# Side-chain edits in a minibinder against DNA-deoxyinosine glycosylase

The target was DNA-deoxyinosine glycosylase from Lentisphaerota.

Target sequence: MVLVTHAFQPVYDADSRILILGTMPSPQSVKHGFYYSHPQNRFWPLLSALFHEPLPQTPEEKTALVLKHHLALWDVLAQCEINGAADASIRKPVPNDFTRVLHDTRIERIYTTGKAAHTLFQKHIASVIGRNAIYLPSTSPANQALYPWEKLLAAWQALLA

Starting minibinder: QNFPDGSPEAKKFAKKIFKEFVKLAKESDKELEKLVKAAYKDYKSGKISLKEYQFRIADLAWEELGGLPAVMKELYKYYANQ

Predicted starting complex, target first:
């Protein structure tokens, strides 16, 4: 039995209008110290392209880019358990509590990146807060066969609406 | 496991992960099956290392399945202990 706990603080300020959610930070993001920070992840190059910004390098630069463009970052899960027995599913998912983020911001749209985040949000969060998430394809390099760069960029232009 | 790239052990491990994960993907999601096959093809052709292949499989398990089949738990433990 392995307990997995969310390693990062949410990124937002009072002017955030768009919330972007993954499931939980991957082990590689935790190792690299910030959201989507594995060097091969396309998230930060994607935001740089969408908003015409220099590629941010540090957590502080990444935070500044997110807040400048009125985004917020978090994830669906606060913690979960992973059983080492034959049933290798996520057990006891504990969703994050979105009450404070939604109260303290101007969030008008919520995106989930990846199928797991979307399924868990719609199952555990959507009815509680009365709001649905909109799906976005994963920025992981593993998703390149379905979403090469141009197709990924086109899909994520939804952030600009 | 941290086997040298190109070793028989690395090849056997990569093939075992592929067979188990593609079986689960076929039961769940045709798009996921495509992605698992693509990652393995890139590993077999030498485009990516064993470590990069394991990272891609772990990402797919974490972001697309919403859970961890038994084989993916071993990948998760491997990455968490790096």
């Amino acid at each position: 039995m392995v307990l997995v706990t969310h390693a990062f603080q949410p990124v937002y300020d009072a002017d955030s209008r768009i919330l972007i959610l993954g499931t939980m930070p991957s082990p590689q993001s935790v190792k690299h110290g910030f959201y989507y920070s594995h060097p091969q992840n396309r998230f930060w190059p994607l935001l740089s392209a969408l908003f015409h910004e220099p590629l941010p390098q540090t957590p502080e630069e990444k935070t500044a880019l997110v807040l400048k463009h009125h985004l917020a970052l978090w994830d669906v899960l606060a913690q979960c358990e992973i059983n080492g027995a034959a049933d290798a599913s996520i057990r006891k998912p504990v969703p994050n509590d979105f009450t404070r983020v939604l109260h303290d911001t101007r969030i008008e749209r919520i995106y989930t990146t990846g199928k797991a985040a979307h399924t868990l949000f719609q199952k555990h969060i959507a009815s509680v807060i009365g709001r649905n998430a909109i799906y976005l394809p994963s920025t992981s390099p593993a998703n390149q066969a379905l979403y090469p760069w141009e197709k990924l960029l086109a899909a994520w232009q939804a952030l600009l609406a | 496991q941290n086997f040298p790239d190109g070793s028989p052990e690395a090849k056997k491990f990569a093939k075992k992960i592929f067979k188990e994960f593609v079986k689960l993907a076929k039961e769940s999601d045709k798009e996921l099956e495509k992605l698992v096959k693509a990652a393995y093809k890139d590993y077999k052709s030498g485009k990516i290392s064993l470590k990069e292949y394991q990272f891609r499989i772990a990402d797919l398990a974490w972001e697309e399945l919403g859970g961890l089949p038994a084989v993916m738990k071993e990948l998760y433990k491997y990455y968490a202990n790096q």

All structures and binding changes described here were predicted by computation, and none was measured.

## 1. Pro69→Ser

The first mutant, Pro69→Ser, left predicted affinity essentially unchanged. In this binder loop, proline had only grazed target Ala88, whereas serine formed a backbone-to-backbone hydrogen bond with it. Unlike proline, serine has an amide hydrogen to donate, but the bond brought no evident benefit. The starting sequence remained the working design.

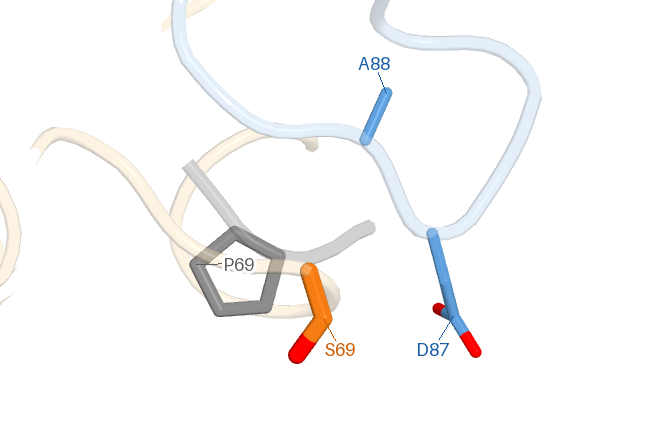
Pro69→Ser beside target Asp87 and Ala88, with the old side chain gray, the new one orange and target residues blue. Here and below, any dashes link polar atoms that lie close in one sampled model; the text counts only contacts that most of the models share.

## 2. Asp29→Ser/Leu35→Phe/Leu68→Phe

With Asp29→Ser/Leu35→Phe/Leu68→Phe, the modelled interaction became far weaker. The binder's Asp29 had formed a salt bridge with target Lys115, its Leu35 had packed against target Asn143, Ala145 and Leu146, and its Leu68 had brushed target Ala88 and Ser89. The mutant could not be placed reliably, so lost charge and added bulk remained only possible causes. The edits were dropped.

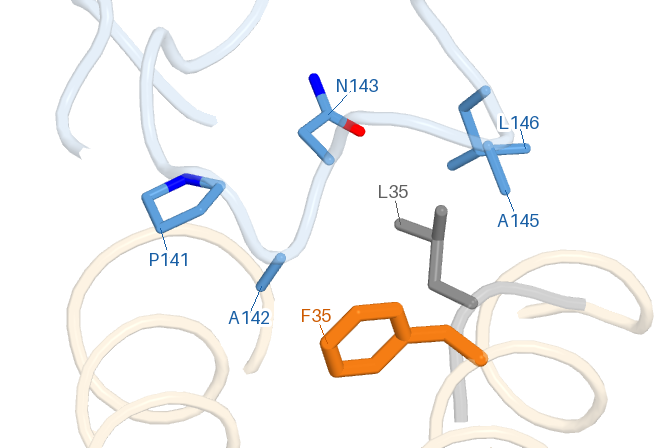
The Leu35→Phe edit with target Pro141, Ala142, Asn143, Ala145 and Leu146.

## 3. Phe55→Trp

Phe55→Trp was predicted to boost binding greatly. Both rings lay against target Gln28 from the binder's third helix, and the larger indole may have covered that surface better. Elsewhere, binder Gly66 gained a backbone hydrogen bond with target Ile90, hinting at a better-seated binder overall. This mutant became the working design.

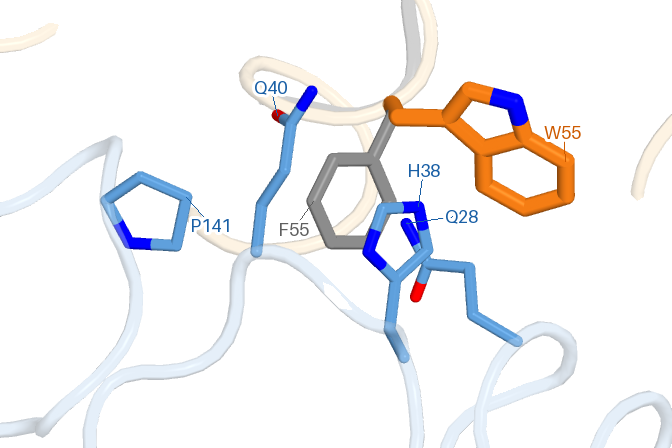
Phe55→Trp among target Gln28, His38, Gln40 and Pro141.

## 4. Trp62→Phe

Predicted affinity was much lower with Trp62→Phe. Also on the third helix, the tryptophan had packed against target Val4, Met24 and Ile82 and hydrogen-bonded to the Met24 backbone. Phenylalanine, smaller and lacking a ring NH, rested on target Pro27 instead, and binder Leu68 lost its backbone bond to target Ala88. An aromatic ring alone was apparently insufficient, and Trp62 stayed.

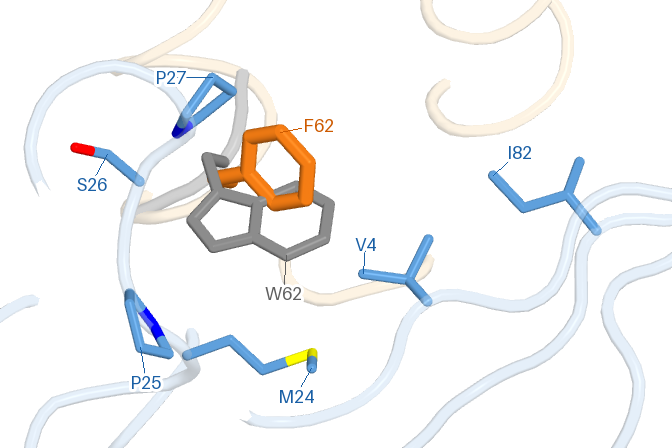
Trp62→Phe with target Val4, Met24, Pro25, Ser26, Pro27 and Ile82.

## 5. Leu35→Gln

The Leu35→Gln mutant underperformed badly in silico. From the binder's second helix, leucine had covered target Asn143, Ala145 and Leu146. Glutamine hydrogen-bonded to Asn143 and still met Leu146, but lost Ala145, while binder Glu52 exchanged its hydrogen bond with target Gln40 for simple packing. A polar amide probably suited this largely nonpolar helical patch poorly, and leucine was retained.

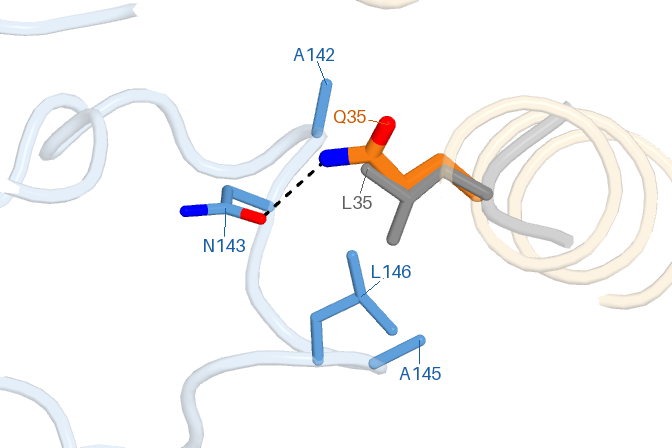
Leu35→Gln against target Ala142, Asn143, Ala145 and Leu146.

## 6. Arg56→Trp/Ala58→Leu/Ala70→Ser

Arg56→Trp/Ala58→Leu/Ala70→Ser strengthened the modelled interaction. On the binder, Trp56 kept arginine's contact with target Ala142 and extended it to Pro141. Leu58 just reached target Gln28, where alanine had made no steady contact, and Ser70 gave up alanine's packing on target Ala86. An indole against proline is a plausible source of gain, although no edit was tested alone. All three entered the working design.

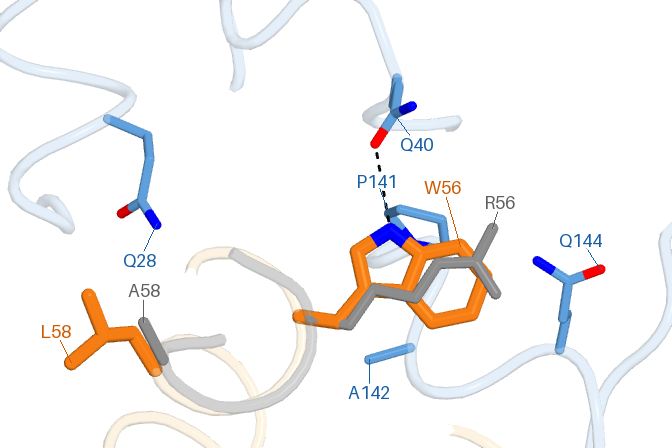
Arg56→Trp/Ala58→Leu near target Gln28, Gln40, Pro141, Ala142 and Gln144.

## 7. Trp56→Gln/Asp59→Glu/Lys73→Ser

The next mutant, Trp56→Gln/Asp59→Glu/Lys73→Ser, was predicted to bind worse. The binder's Gln56 held target Ala142 but lost Pro141, and its Glu59 kept the hydrogen bond to target Ser140 without aspartate's packing. On the fourth helix, Lys73 had bonded to the backbone of target Asn83 and Asp87, whereas the short serine merely skimmed target Ile82 and Asn83. Any of these losses could have mattered, and no edit was kept.

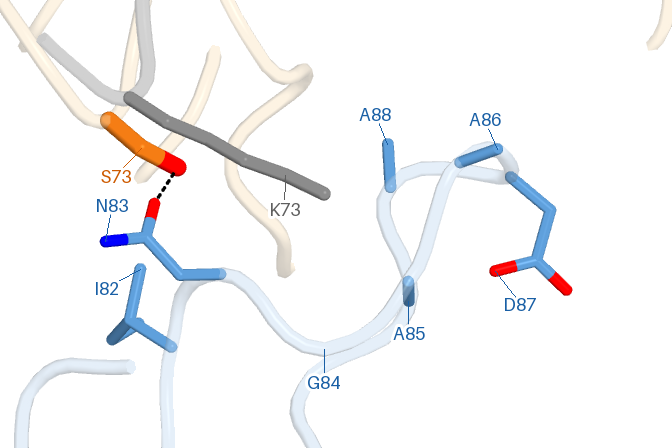
Lys73→Ser beside the target stretch from Ile82 to Ala88.

## 8. Glu63→Asp

Glu63→Asp made no appreciable difference to predicted binding. Either acid, near the end of the binder's third helix, made backbone hydrogen bonds with target Lys115 and Ala116 and a further bond to target Ser138. Aspartate also packed against Ser138. Because the bonds survived, side-chain length seemed to matter little, and the working design kept glutamate.

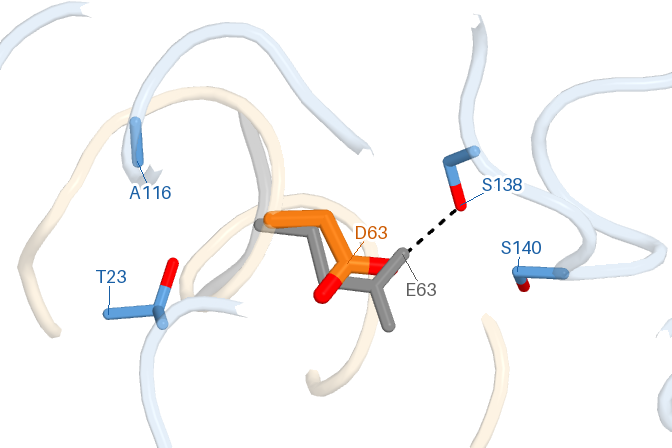
Glu63→Asp with target Thr23, Ala116, Ser138 and Ser140.

## 9. Gly66→Ser

Gly66→Ser was predicted to diminish binding sharply. Glycine, in the loop after the binder's third helix, had made a backbone hydrogen bond with target Ile90, but serine only brushed target Ser89 and Ile90. The bond may have required a close approach or a backbone conformation that a side chain disfavors. Glycine was retained.

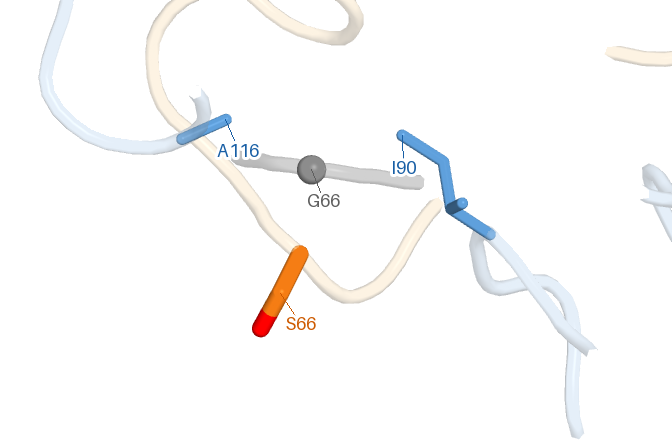
Gly66→Ser near target Ile90 and Ala116.

## 10. Lys34→Ile/Glu63→Asp/Lys73→Leu

Lys34→Ile/Glu63→Asp/Lys73→Leu outperformed the working design in silico. Binder Ile34 packed on target Leu146 as lysine had, now with a wholly nonpolar side chain, and Asp63 behaved as in mutant 8. Binder Leu73 traded lysine's hydrogen bonds for light contact with target Met1, Val2 and Ile82 to Gly84, while binder Ser70 settled against Gly84. Since Glu63→Asp alone had been neutral, one or both lysine replacements probably helped. All three edits were carried forward.

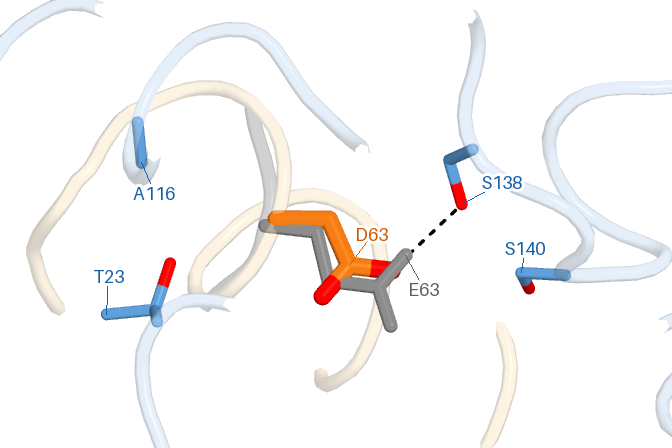
The Glu63→Asp edit amid target Thr23, Ala116, Ser138 and Ser140.

## 11. Tyr76→Thr

After Tyr76→Thr, predicted affinity fell steeply. From the binder's fourth helix, tyrosine had spanned a hydrophobic patch of target Val2, Val4, Pro27 and Ile82. Threonine, presumably too short, made no lasting contact. Binder Trp55 also lost target Gln40 and Pro141, and binder Lys77 lost target Val2, suggesting a wider shift in pose. Tyr76 stayed.

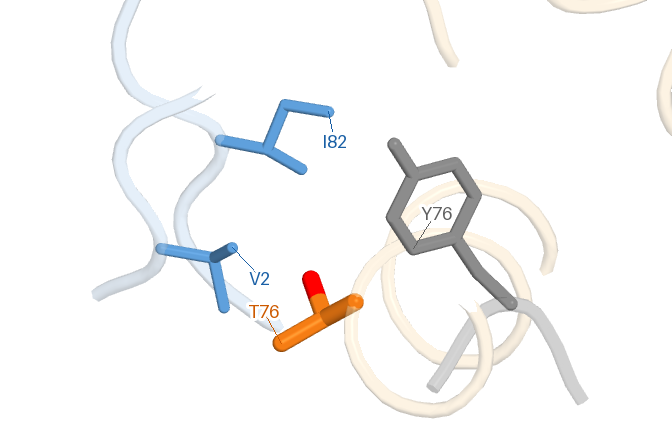
Tyr76→Thr near target Val2 and Ile82, with the old binder superimposed on the new pose.

## 12. Leu35→Phe

On its own, Leu35→Phe weakened the modelled interaction. The ring kept target Asn143 and Leu146 and reached Tyr147, but lost leucine's contact with Ala145. Glutamine had lost that same contact, so the site appeared to favor leucine's shape as well as its hydrophobicity. The working design was unchanged.

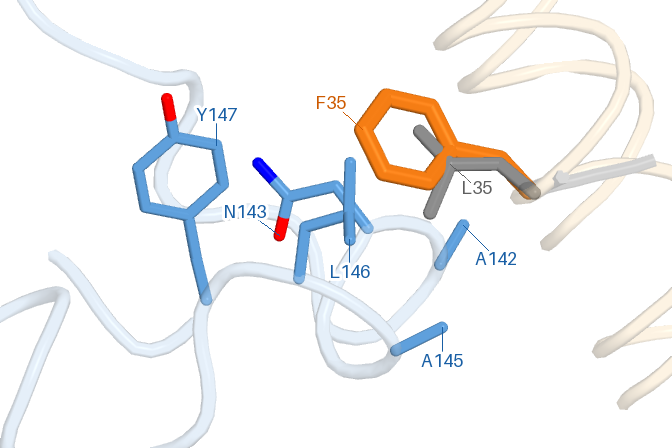
Leu35→Phe against target Ala142, Asn143, Ala145, Leu146 and Tyr147.

## 13. Leu24→Trp/Glu64→Trp/Tyr76→Met

Leu24→Trp/Glu64→Trp/Tyr76→Met was predicted to bind far worse. Trp24, on the binder's first helix, packed on target Ala88, which leucine had only grazed. Binder Trp64 replaced a hydrogen bond to the target Lys115 backbone with packing on Lys115, Ser138 and Asn143, and Met76 retained only target Pro27 from tyrosine's patch. Binder Ser70 gained a bond to target Gly84, but binder Gly66 and Leu68 lost their backbone bonds, and binder Trp62 lost target Val4. The added packing apparently could not offset these losses, and the edits were discarded.

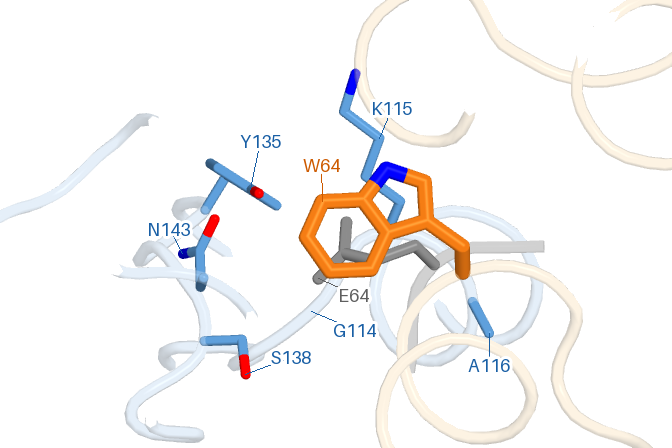
Glu64→Trp with target Gly114, Lys115, Ala116, Tyr135, Ser138 and Asn143.

## 14. Leu24→Phe/Glu52→Asp/Leu65→Met

The Leu24→Phe/Glu52→Asp/Leu65→Met mutant had lower predicted affinity. Like the leucines they replaced, binder Phe24 and Met65 touched target Ala88 only lightly, and Asp52 preserved the hydrogen bond to target Gln40. Binder Trp56 even gained a bond to Gln40, and binder Leu73 packed on target Val2 and Gly84. The contacts did not explain the decline, and no edit was adopted.

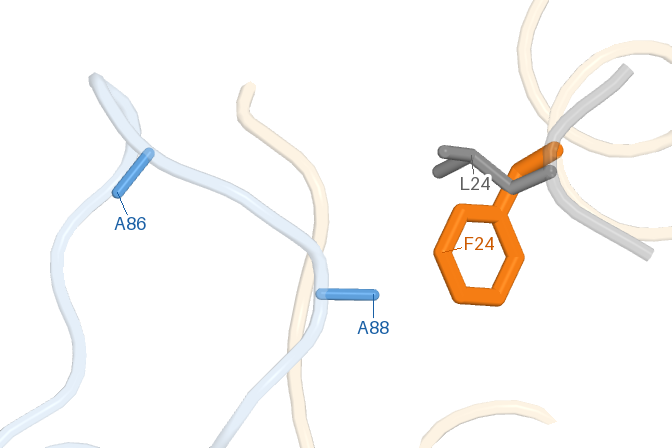
Leu24→Phe beside target Ala86 and Ala88.

## 15. Trp55→Tyr/Trp62→Leu/Glu64→Asn

Trp55→Tyr/Trp62→Leu/Glu64→Asn underperformed in silico. Binder Tyr55 kept tryptophan's contacts with target Gln28, His38 and Pro141 but lost Gln40, which binder Glu52 and Trp56 engaged more extensively. Binder Leu62 lay on target Ser26, without the indole's packing or its bond to target Met24, and Asn64 lost the bond to the target Lys115 backbone. Mutant 4 made the loss of Trp62 a likely contributor, though the edits could not be separated. None was kept.

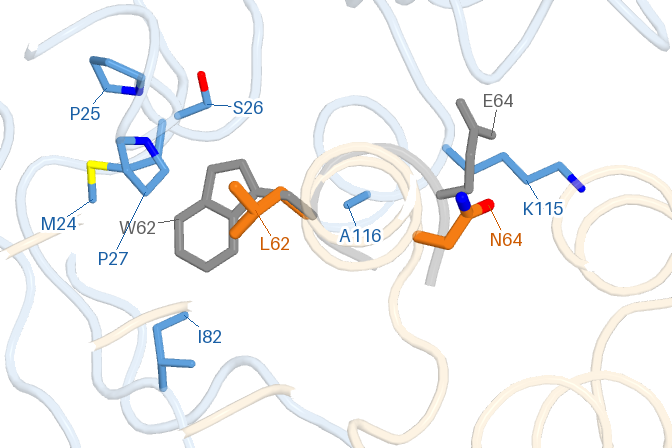
Trp62→Leu/Glu64→Asn with target Met24 to Pro27, Ile82, Lys115 and Ala116.

## The final design and what the predictions favor

Mutant 10 was the best design overall, carrying Lys34→Ile/Phe55→Trp/Arg56→Trp/Ala58→Leu/Glu63→Asp/Ala70→Ser/Lys73→Leu. It had a confidently modelled interface and was predicted to bind far better than the starting design.

Final sequence: QNFPDGSPEAKKFAKKIFKEFVKLAKESDKELEILVKAAYKDYKSGKISLKEYQWWILDLAWDELGGLPSVMLELYKYYANQ

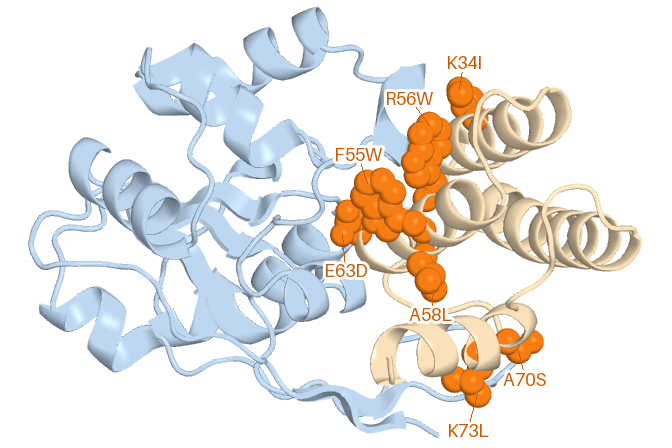
The final complex, with the target pale blue, the binder pale orange and side chains that differ from the start as orange spheres.

The predictions favored large aromatics at three binder positions: Trp55 across target Gln28, His38, Gln40 and Pro141; Trp62 on target Val4, Met24 and Ile82, bonded to the Met24 backbone; and Tyr76 over target Val2, Val4, Pro27 and Ile82. They also favored binder Leu35 against target Ala145 and Leu146, and Gly66 for its backbone bond to target Ile90. Binder Trp56, Ile34 and Leu73 were supported only in combination with other edits.

Either acid served at binder position 63. The binder's salt bridges from Asp29 and Glu31 to target Lys115, and its bond from Asp59 to target Ser140, persisted but were never tested in isolation. The edits to avoid, by these predictions, were smaller side chains at binder positions 55, 62 and 76, a polar or aromatic replacement at 35, and even a small side chain at 66.